Interviewer: How does a nanobody grip a mostly greasy surface that also carries charged groups? That is the problem at this site on a universal stress protein from Nisaea.

The target sequence, possibly a single domain, is: MYKSILLPIDLEHDSSWAKALPVALEMVQAFNGTLHLVSVVPKVGMPAISMYLPEDFETKALQHAAEHLHAFAVEKIPEGVRGQSHVAHGVIREEIAKAAEKLGCDLIIMAPHRPEMTDFLISPATSYVVSHTKRSVLVVR

The starting nanobody is: QVQLQESGGGLVQPGGSLRLSCAASGTLANIELMGWYRQAPGKERELVAIILVDGSAGYAESVEGRFTISRDNVKNTLYLQMNSLKPEDTAMYYCRDVTSDSWGQGTQVTVSS

The predicted pose of the binder on its target:
Amino acid sequence: MYKSILLPIDLEHDSSWAKALPVALEMVQAFNGTLHLVSVVPKVGMPAISMYLPEDFETKALQHAAEHLHAFAVEKIPEGVRGQSHVAHGVIREEIAKAAEKLGCDLIIMAPHRPEMTDFLISPATSYVVSHTKRSVLVVR
Amino acid sequence: QVQLQESGGGLVQPGGSLRLSCAASGTLANIELMGWYRQAPGKERELVAIILVDGSAGYAESVEGRFTISRDNVKNTLYLQMNSLKPEDTAMYYCRDVTSDSWGQGTQVTVSS
């Protein structure tokens, strides 16, 4: 029974939540659950770009993301079903899985913001996660 | 892509039962999240029940304990068993593939005293 749901949010792209958030809210209504958010700030992997950034750029980016995600949660999620809002830094797939474990989520609802990533994320995760964990992934397109 | 067709609606007295069916043109087992929704005249369409491919089901508070959603992946059919019907259940009922946002045409349920 899906009581704790995780919704990954890309704060830079509304397509990451515009369709997925209404579905997540319907799920928490139907299962009397709680909706948690995670936003992942990817590591800067391009040396030419990172060389020109201020030394505290990542710290400020994480702080801004946390403030933005909190405001998003307050605006979009009714208080009665609003869970935690978590900002992570790292590899998106890994940080989403870590957030689901840390927050005790039994379902991850997501909308990929790039079409080619959809098949990659669904196929490997669906095949192996179902056989070994209680965490399920629902992709809204 | 998937085409959905509801059936089984009708006129029923309060306290009665109906079973709605939703036939899918594609393979239902490939649809991760299905649901029933309803819309009464002059009101917004609202969630009634949802079911995941693993059989886990959730319900709106107003129908919990009275309605049962189920899916038959062999017959490619989604069902809604409605018991203890009330006049407030009068609405057009829609089947939906929530994952692709595909809707059926609806079937009318009327509960009249």

Designer: It has to cover nonpolar side chains while finding partners for any polar groups it buries. Every structure and outcome here is predicted, not measured. Numbering runs sequentially along each chain, without an antibody scheme.

At the start, the binder's CDR2 loop and framework lie against a target helix bearing Glu26, Met27, Ala30 and Phe31. CDR1 reaches the target's Leu138 on a strand, and CDR3 reaches its Arg141.

Interviewer: The first step is Leu52→Met in the binder's CDR2, where leucine touches the target's Tyr2, Met27 and Phe31. What happens?

Designer: Predicted affinity is higher, and this becomes the best design so far. Methionine keeps Tyr2 and Met27 but gives up Phe31. Its flexible, unbranched chain may settle more easily here, though the contacts alone don't explain the gain.

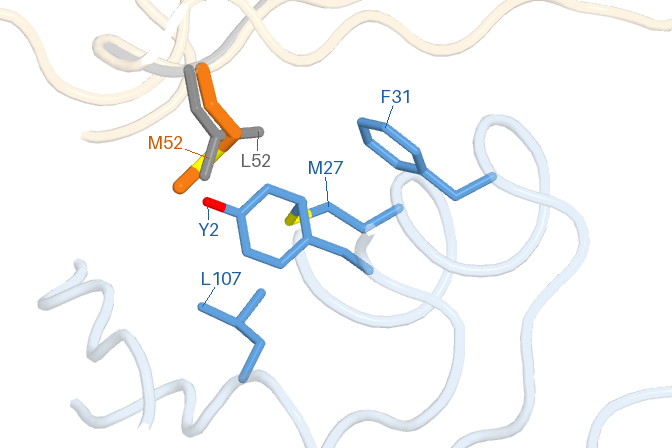
Leu52→Met near the target's Tyr2, Met27 and Phe31, with the old side chain gray, the new one orange and target residues blue. In every panel, a dashed line is a polar contact in that particular model; the text counts only contacts that most of the models share.

Interviewer: What about Leu33→Gln with Gly58→Glu? Leu33, in CDR1, rests on the target's Met27 and Leu138, while Gly58, in CDR2, grazes its Ala30 and Phe31.

Designer: The pair comes out far behind in the prediction, with no reliable placement on the target. Both swaps bring polar groups to nonpolar surfaces, a plausible cost, but their effects can't be separated.

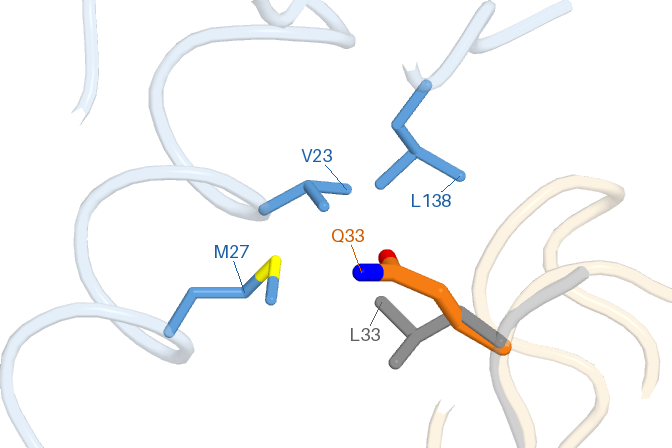
Leu33→Gln overlaid on the earlier pose, near the target's Val23, Met27 and Leu138.

Interviewer: The binder's Asp54, in CDR2, hydrogen-bonds to the target's Tyr2 and lies against it. How does Asp54→Leu fare?

Designer: It is expected to be a much weaker binder, and its position is uncertain. Leucine is roughly aspartate's shape, but its side chain cannot hydrogen-bond, so that polar link probably matters.

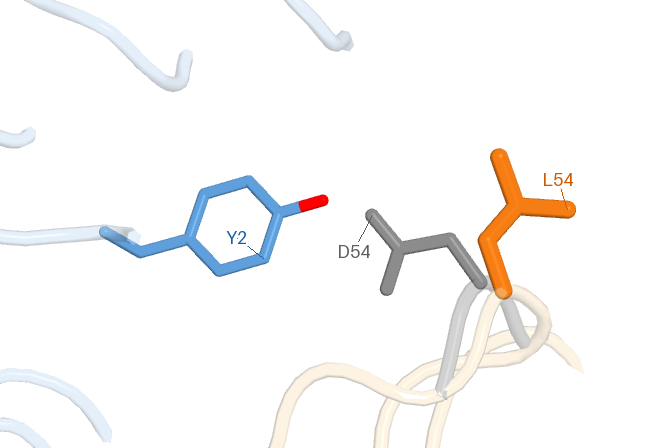
Asp54→Leu overlaid on the earlier pose, beside the target's Tyr2.

Interviewer: Take Ile50→Thr with Tyr59→Phe, both in CDR2. Ile50 covers the target's Met27, Ala30 and Phe31, and Tyr59 makes a backbone hydrogen bond with its Ala30.

Designer: That scores far below the best design so far. The binder shifts, Thr50 keeps only Phe31, and Phe59 merely brushes that residue, without the backbone bond. The binder's Leu33 and Met52 leave Met27, with Met52 moving toward the target's Leu107 and Leu138. A smaller, more polar residue at 50 may unsettle the fit, but either swap could contribute.

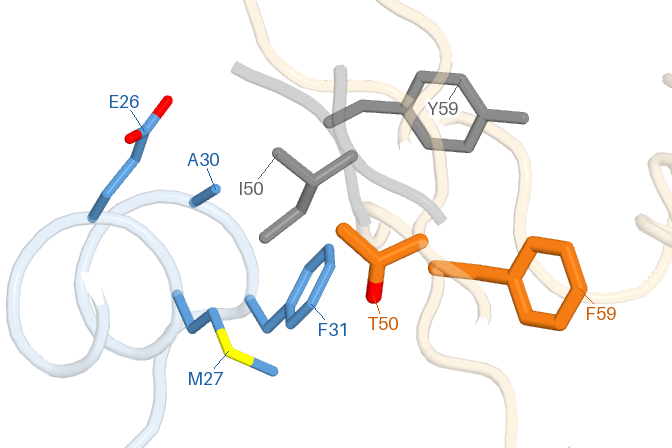
Ile50→Thr and Tyr59→Phe near the target's Glu26, Met27, Ala30 and Phe31.

Interviewer: In CDR3, Arg96 forms a salt bridge with the target's Glu26. What does Arg96→Trp do?

Designer: Predicted affinity is much lower, and no dependable complex emerges. Tryptophan removes the positive charge and adds a rigid ring system, which likely leaves Glu26 covered without its counter-charge.

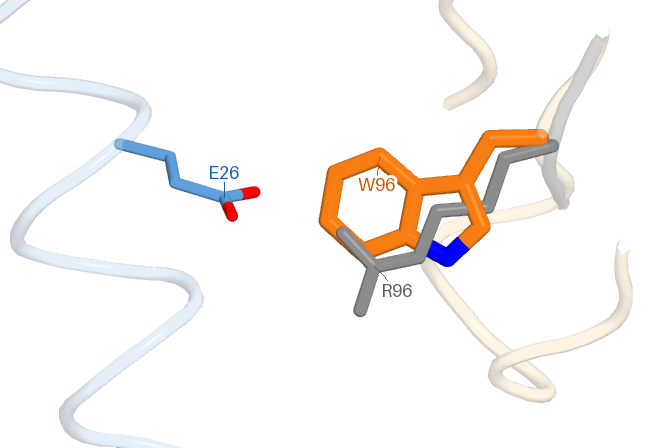
Arg96→Trp overlaid on the earlier pose, beside the target's Glu26.

Interviewer: And Met52→Tyr with Gly58→Ile? The methionine touches the target's Tyr2 and Met27, and the glycine skims its Ala30 and Phe31.

Designer: This variant falls far behind in the prediction and has no convincing binding mode. Both residues grow, so crowding is a reasonable guess, though neither swap can be singled out.

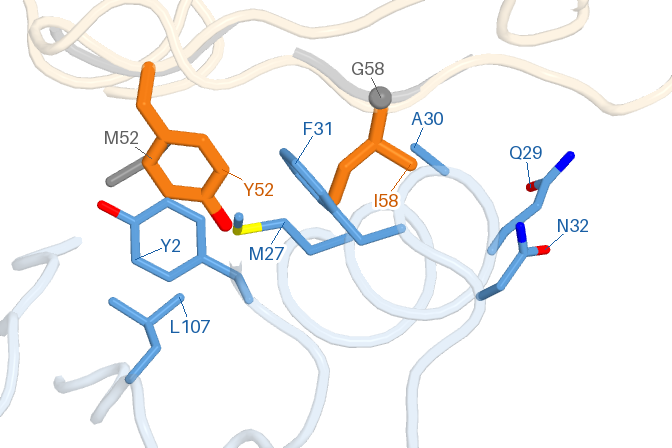
Met52→Tyr and Gly58→Ile overlaid on the earlier pose, near the target's Tyr2, Met27, Ala30 and Phe31.

Interviewer: Glu32, in CDR1, leans on the target's Leu138. What comes of Glu32→Ala?

Designer: It scores about level with the best design so far, which keeps Glu32. Alanine makes only faint contact with Leu138, suggesting that the glutamate's charge and packing add little.

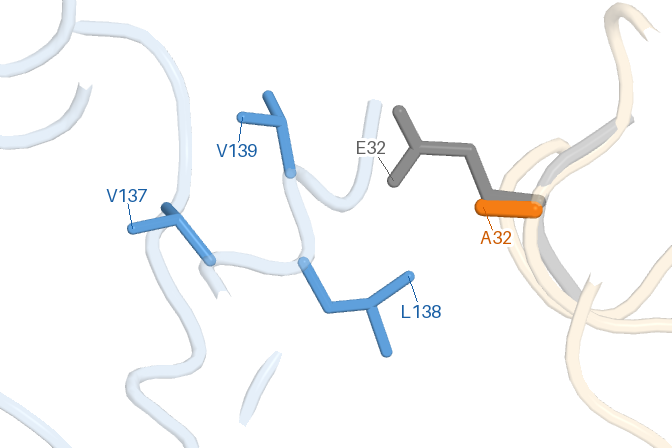
Glu32→Ala beside the target's Val137, Leu138 and Val139.

Interviewer: What about Ile50→Thr alone, at the position covering the target's Met27, Ala30 and Phe31?

Designer: It is expected to be a far weaker binder, with no trustworthy pose. So threonine is enough to cause a large drop without Phe59. It keeps isoleucine's branching but is shorter and carries a hydroxyl, probably a poor match for this greasy patch.

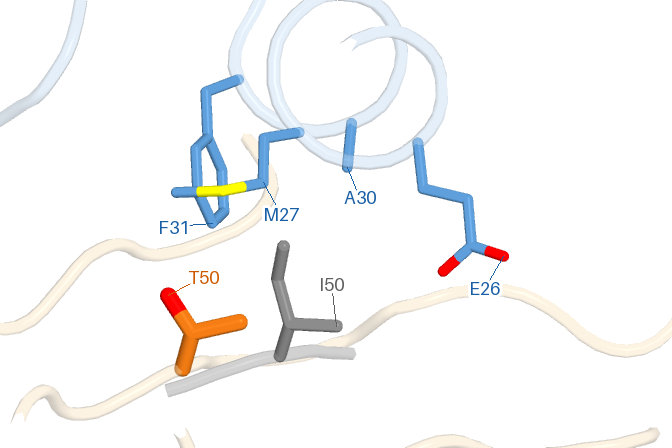
Ile50→Thr near the target's Glu26, Met27, Ala30 and Phe31.

Interviewer: Leu33→Ile exchanges isomers where the binder meets the target's Met27 and Leu138. How does that go?

Designer: Predicted affinity is far lower. Isoleucine holds Leu138 but loses Met27. Elsewhere, the binder's Leu47 loses the target's Glu26, and its Thr99 loses the backbone bond to Arg141. Branching nearer the backbone seems to keep this side chain from spanning helix and strand, so being hydrophobic isn't enough.

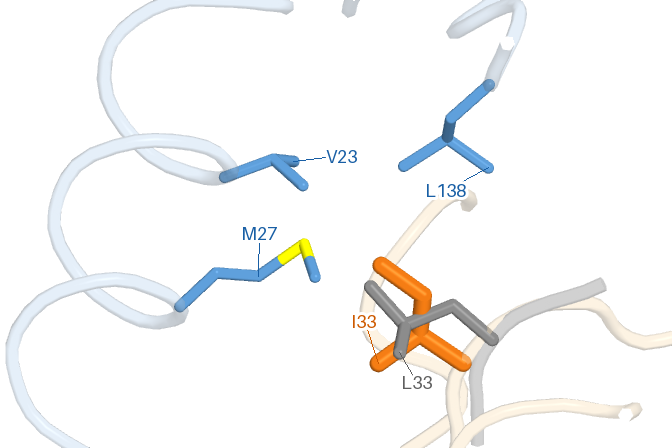
Leu33→Ile near the target's Val23, Met27 and Leu138.

Interviewer: Next is Gly58→Lys, where the binder passes lightly over the target's Ala30 and Phe31. What is the result?

Designer: It scores far below the best design so far, and the prediction can't place it with confidence. A long, charged side chain probably finds no room against the helix.

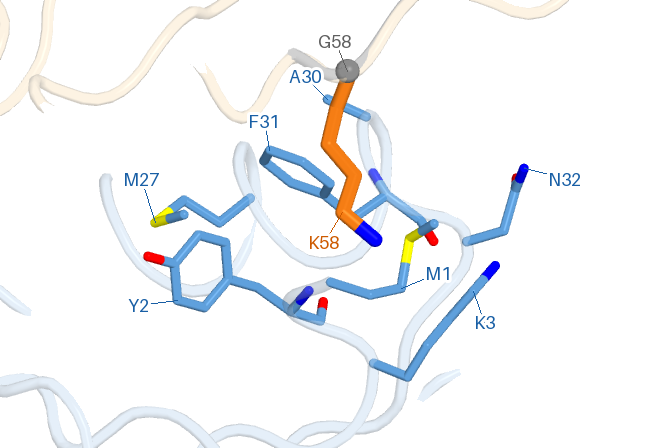
Gly58→Lys overlaid on the earlier pose, near the target's Ala30, Phe31 and Asn32.

Interviewer: And Gly58→Ala, adding just a methyl beside those same target residues?

Designer: That also comes out far behind in the prediction. Alanine does press against Ala30 and Phe31, but the binder's Tyr59 loses its backbone bond to Ala30, Ile50 loses Met27, and Leu47 loses Glu26. The methyl seems to act as a wedge. Glycine's apparent job is to allow a close approach, which fits every swap tried here.

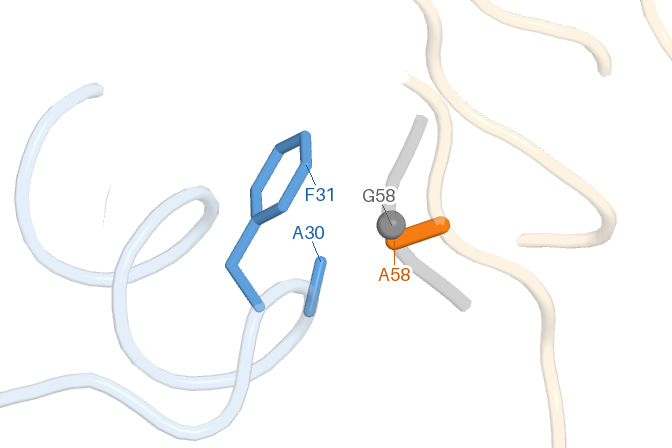
Gly58→Ala beside the target's Ala30 and Phe31.

Interviewer: Consider Met52→Leu with Thr99→Val. Met52 touches the target's Tyr2 and Met27. Thr99, in CDR3, touches its Leu138 and makes a backbone hydrogen bond with Arg141.

Designer: Predicted affinity is much lower. Leu52 regains Phe31, while Val99 rests on the target's Val140 and loses the backbone bond. The binder's Leu33 also leaves Leu138, and Asp54 stops lying against Tyr2. Leucine at 52 has already scored below methionine, but by less, so valine likely adds to the loss, perhaps by repositioning CDR3.

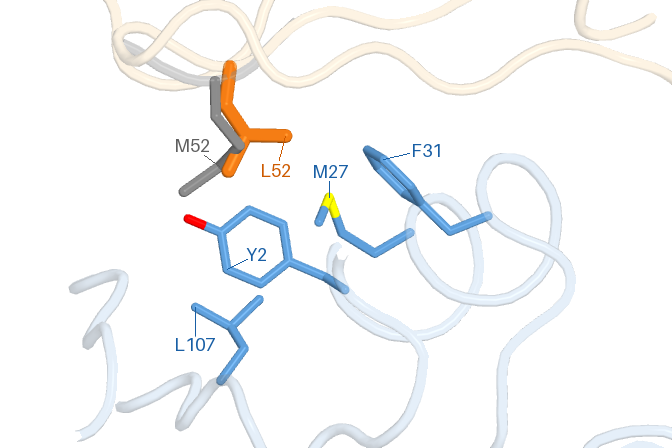
Met52→Leu near the target's Tyr2, Met27 and Phe31.

Interviewer: How about Ile50→Tyr with Tyr59→Arg? Ile50 sits on the target's Met27, Ala30 and Phe31, and Tyr59's backbone bonds to Ala30.

Designer: This is expected to be a much weaker binder, and it has no settled position. Tyrosine may be too bulky at 50, or arginine may disturb that stretch of CDR2. The step doesn't distinguish them.

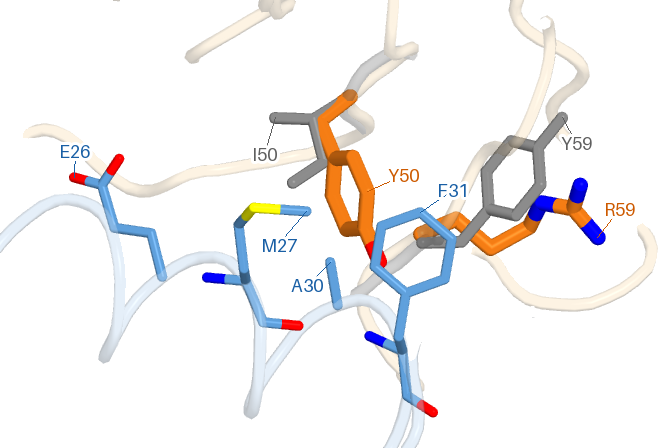
Ile50→Tyr and Tyr59→Arg overlaid on the earlier pose, near the target's Glu26, Met27, Ala30 and Phe31.

Interviewer: And Ile50→Leu with Tyr59→Ile, starting from those same contacts?

Designer: The pair comes out ahead in the prediction, so both swaps join Met52 in the best design so far. Leu50 keeps the target's Met27 and Ala30 and trades Phe31 for Glu26, while the binder's Ser56 also leaves Phe31. Ile59 keeps the backbone bond, which evidently doesn't require a ring. Leucine may follow the helix more comfortably, but neither swap can take the credit alone.

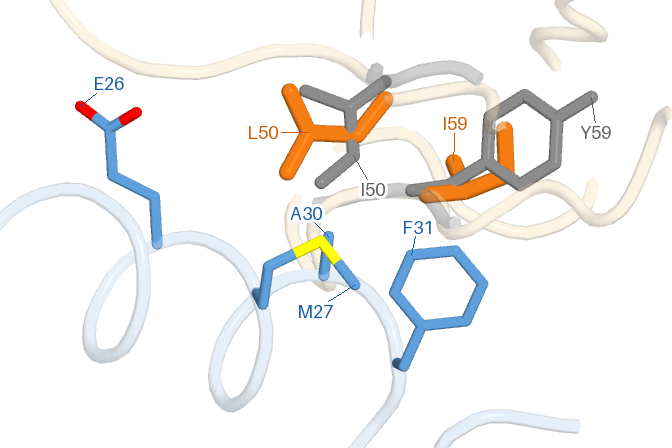
Ile50→Leu and Tyr59→Ile near the target's Glu26, Met27, Ala30 and Phe31.

Interviewer: On that design, what does Glu32→Trp do where the glutamate meets the target's Leu138?

Designer: It scores far below the best design so far, with no credible placement. Since alanine is tolerated here, the trouble is probably tryptophan's bulk rather than the lost charge.

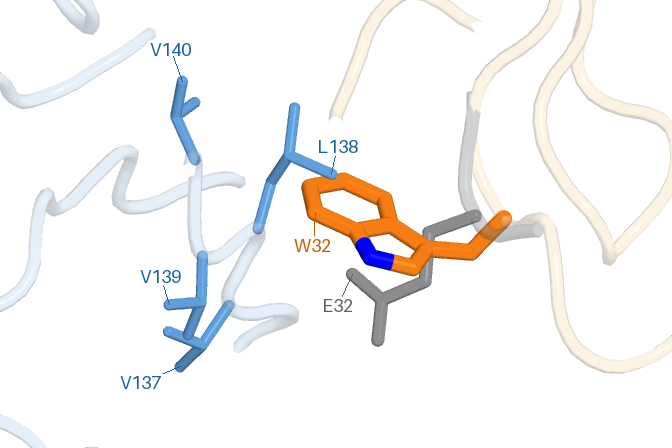
Glu32→Trp overlaid on the earlier pose, near the target's Val137, Leu138, Val139 and Val140.

Interviewer: What about Glu32→Asp with Leu50→Ser? Glu32 touches the target's Leu138, and Leu50 its Glu26, Met27 and Ala30.

Designer: Predicted affinity is far lower, and the complex is left uncertain. Serine is the likelier cause, since a small polar residue at 50 has already proved costly, but aspartate's share isn't isolated.

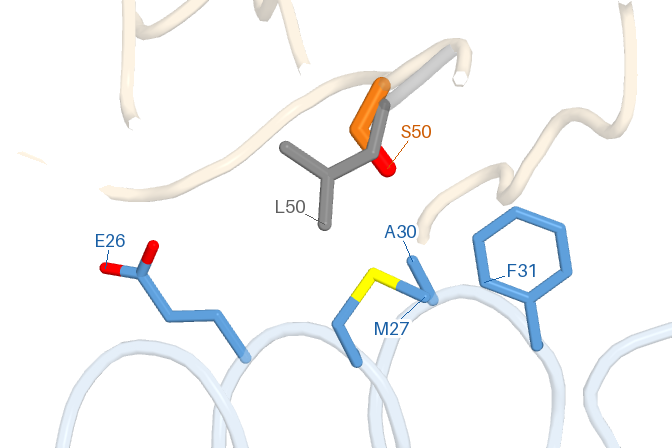
Leu50→Ser overlaid on the earlier pose, near the target's Glu26, Met27, Ala30 and Phe31.

Interviewer: Which design is best overall?

Designer: The one carrying Ile50→Leu, Leu52→Met and Tyr59→Ile. It is expected to be a much stronger binder than the start, and its interface is predicted with confidence.

Its sequence is: QVQLQESGGGLVQPGGSLRLSCAASGTLANIELMGWYRQAPGKERELVALIMVDGSAGIAESVEGRFTISRDNVKNTLYLQMNSLKPEDTAMYYCRDVTSDSWGQGTQVTVSS

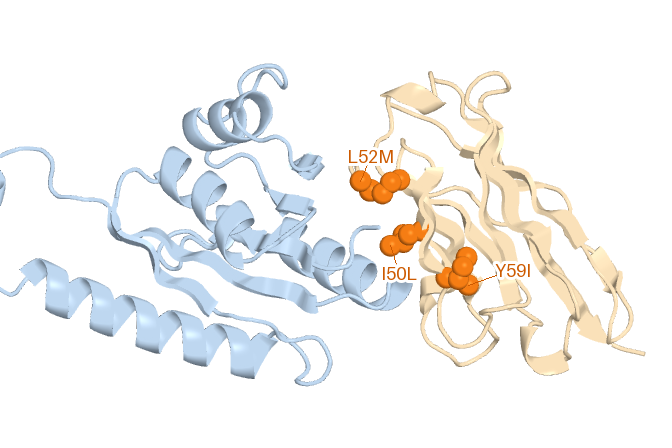
The final complex, with the target pale blue, the binder pale orange and side chains that differ from the start as orange spheres.

Interviewer: So what does this target want from a binder?

Designer: The predictions favor closely fitting nonpolar side chains around the target's Met27: leucine at binder position 33, reaching across to Leu138, a medium aliphatic residue such as leucine at 50, and methionine at 52. They favor glycine at 58, apparently so that the backbone of residue 59 can bond to Ala30.

Around that core, they favor keeping the polar links. The binder's Arg96 pairs with the target's Glu26, which also takes a hydrogen bond from framework Tyr37, a residue never varied. Asp54 bonds to Tyr2, and Thr99's backbone meets Arg141. Position 32 accepts glutamate or alanine.

They disfavor small polar residues at 50, isoleucine at 33, tryptophan at 32, even a methyl at 58, and greasy replacements for Asp54 or Arg96. A new contact appears to be worth little if it pulls the established ones apart.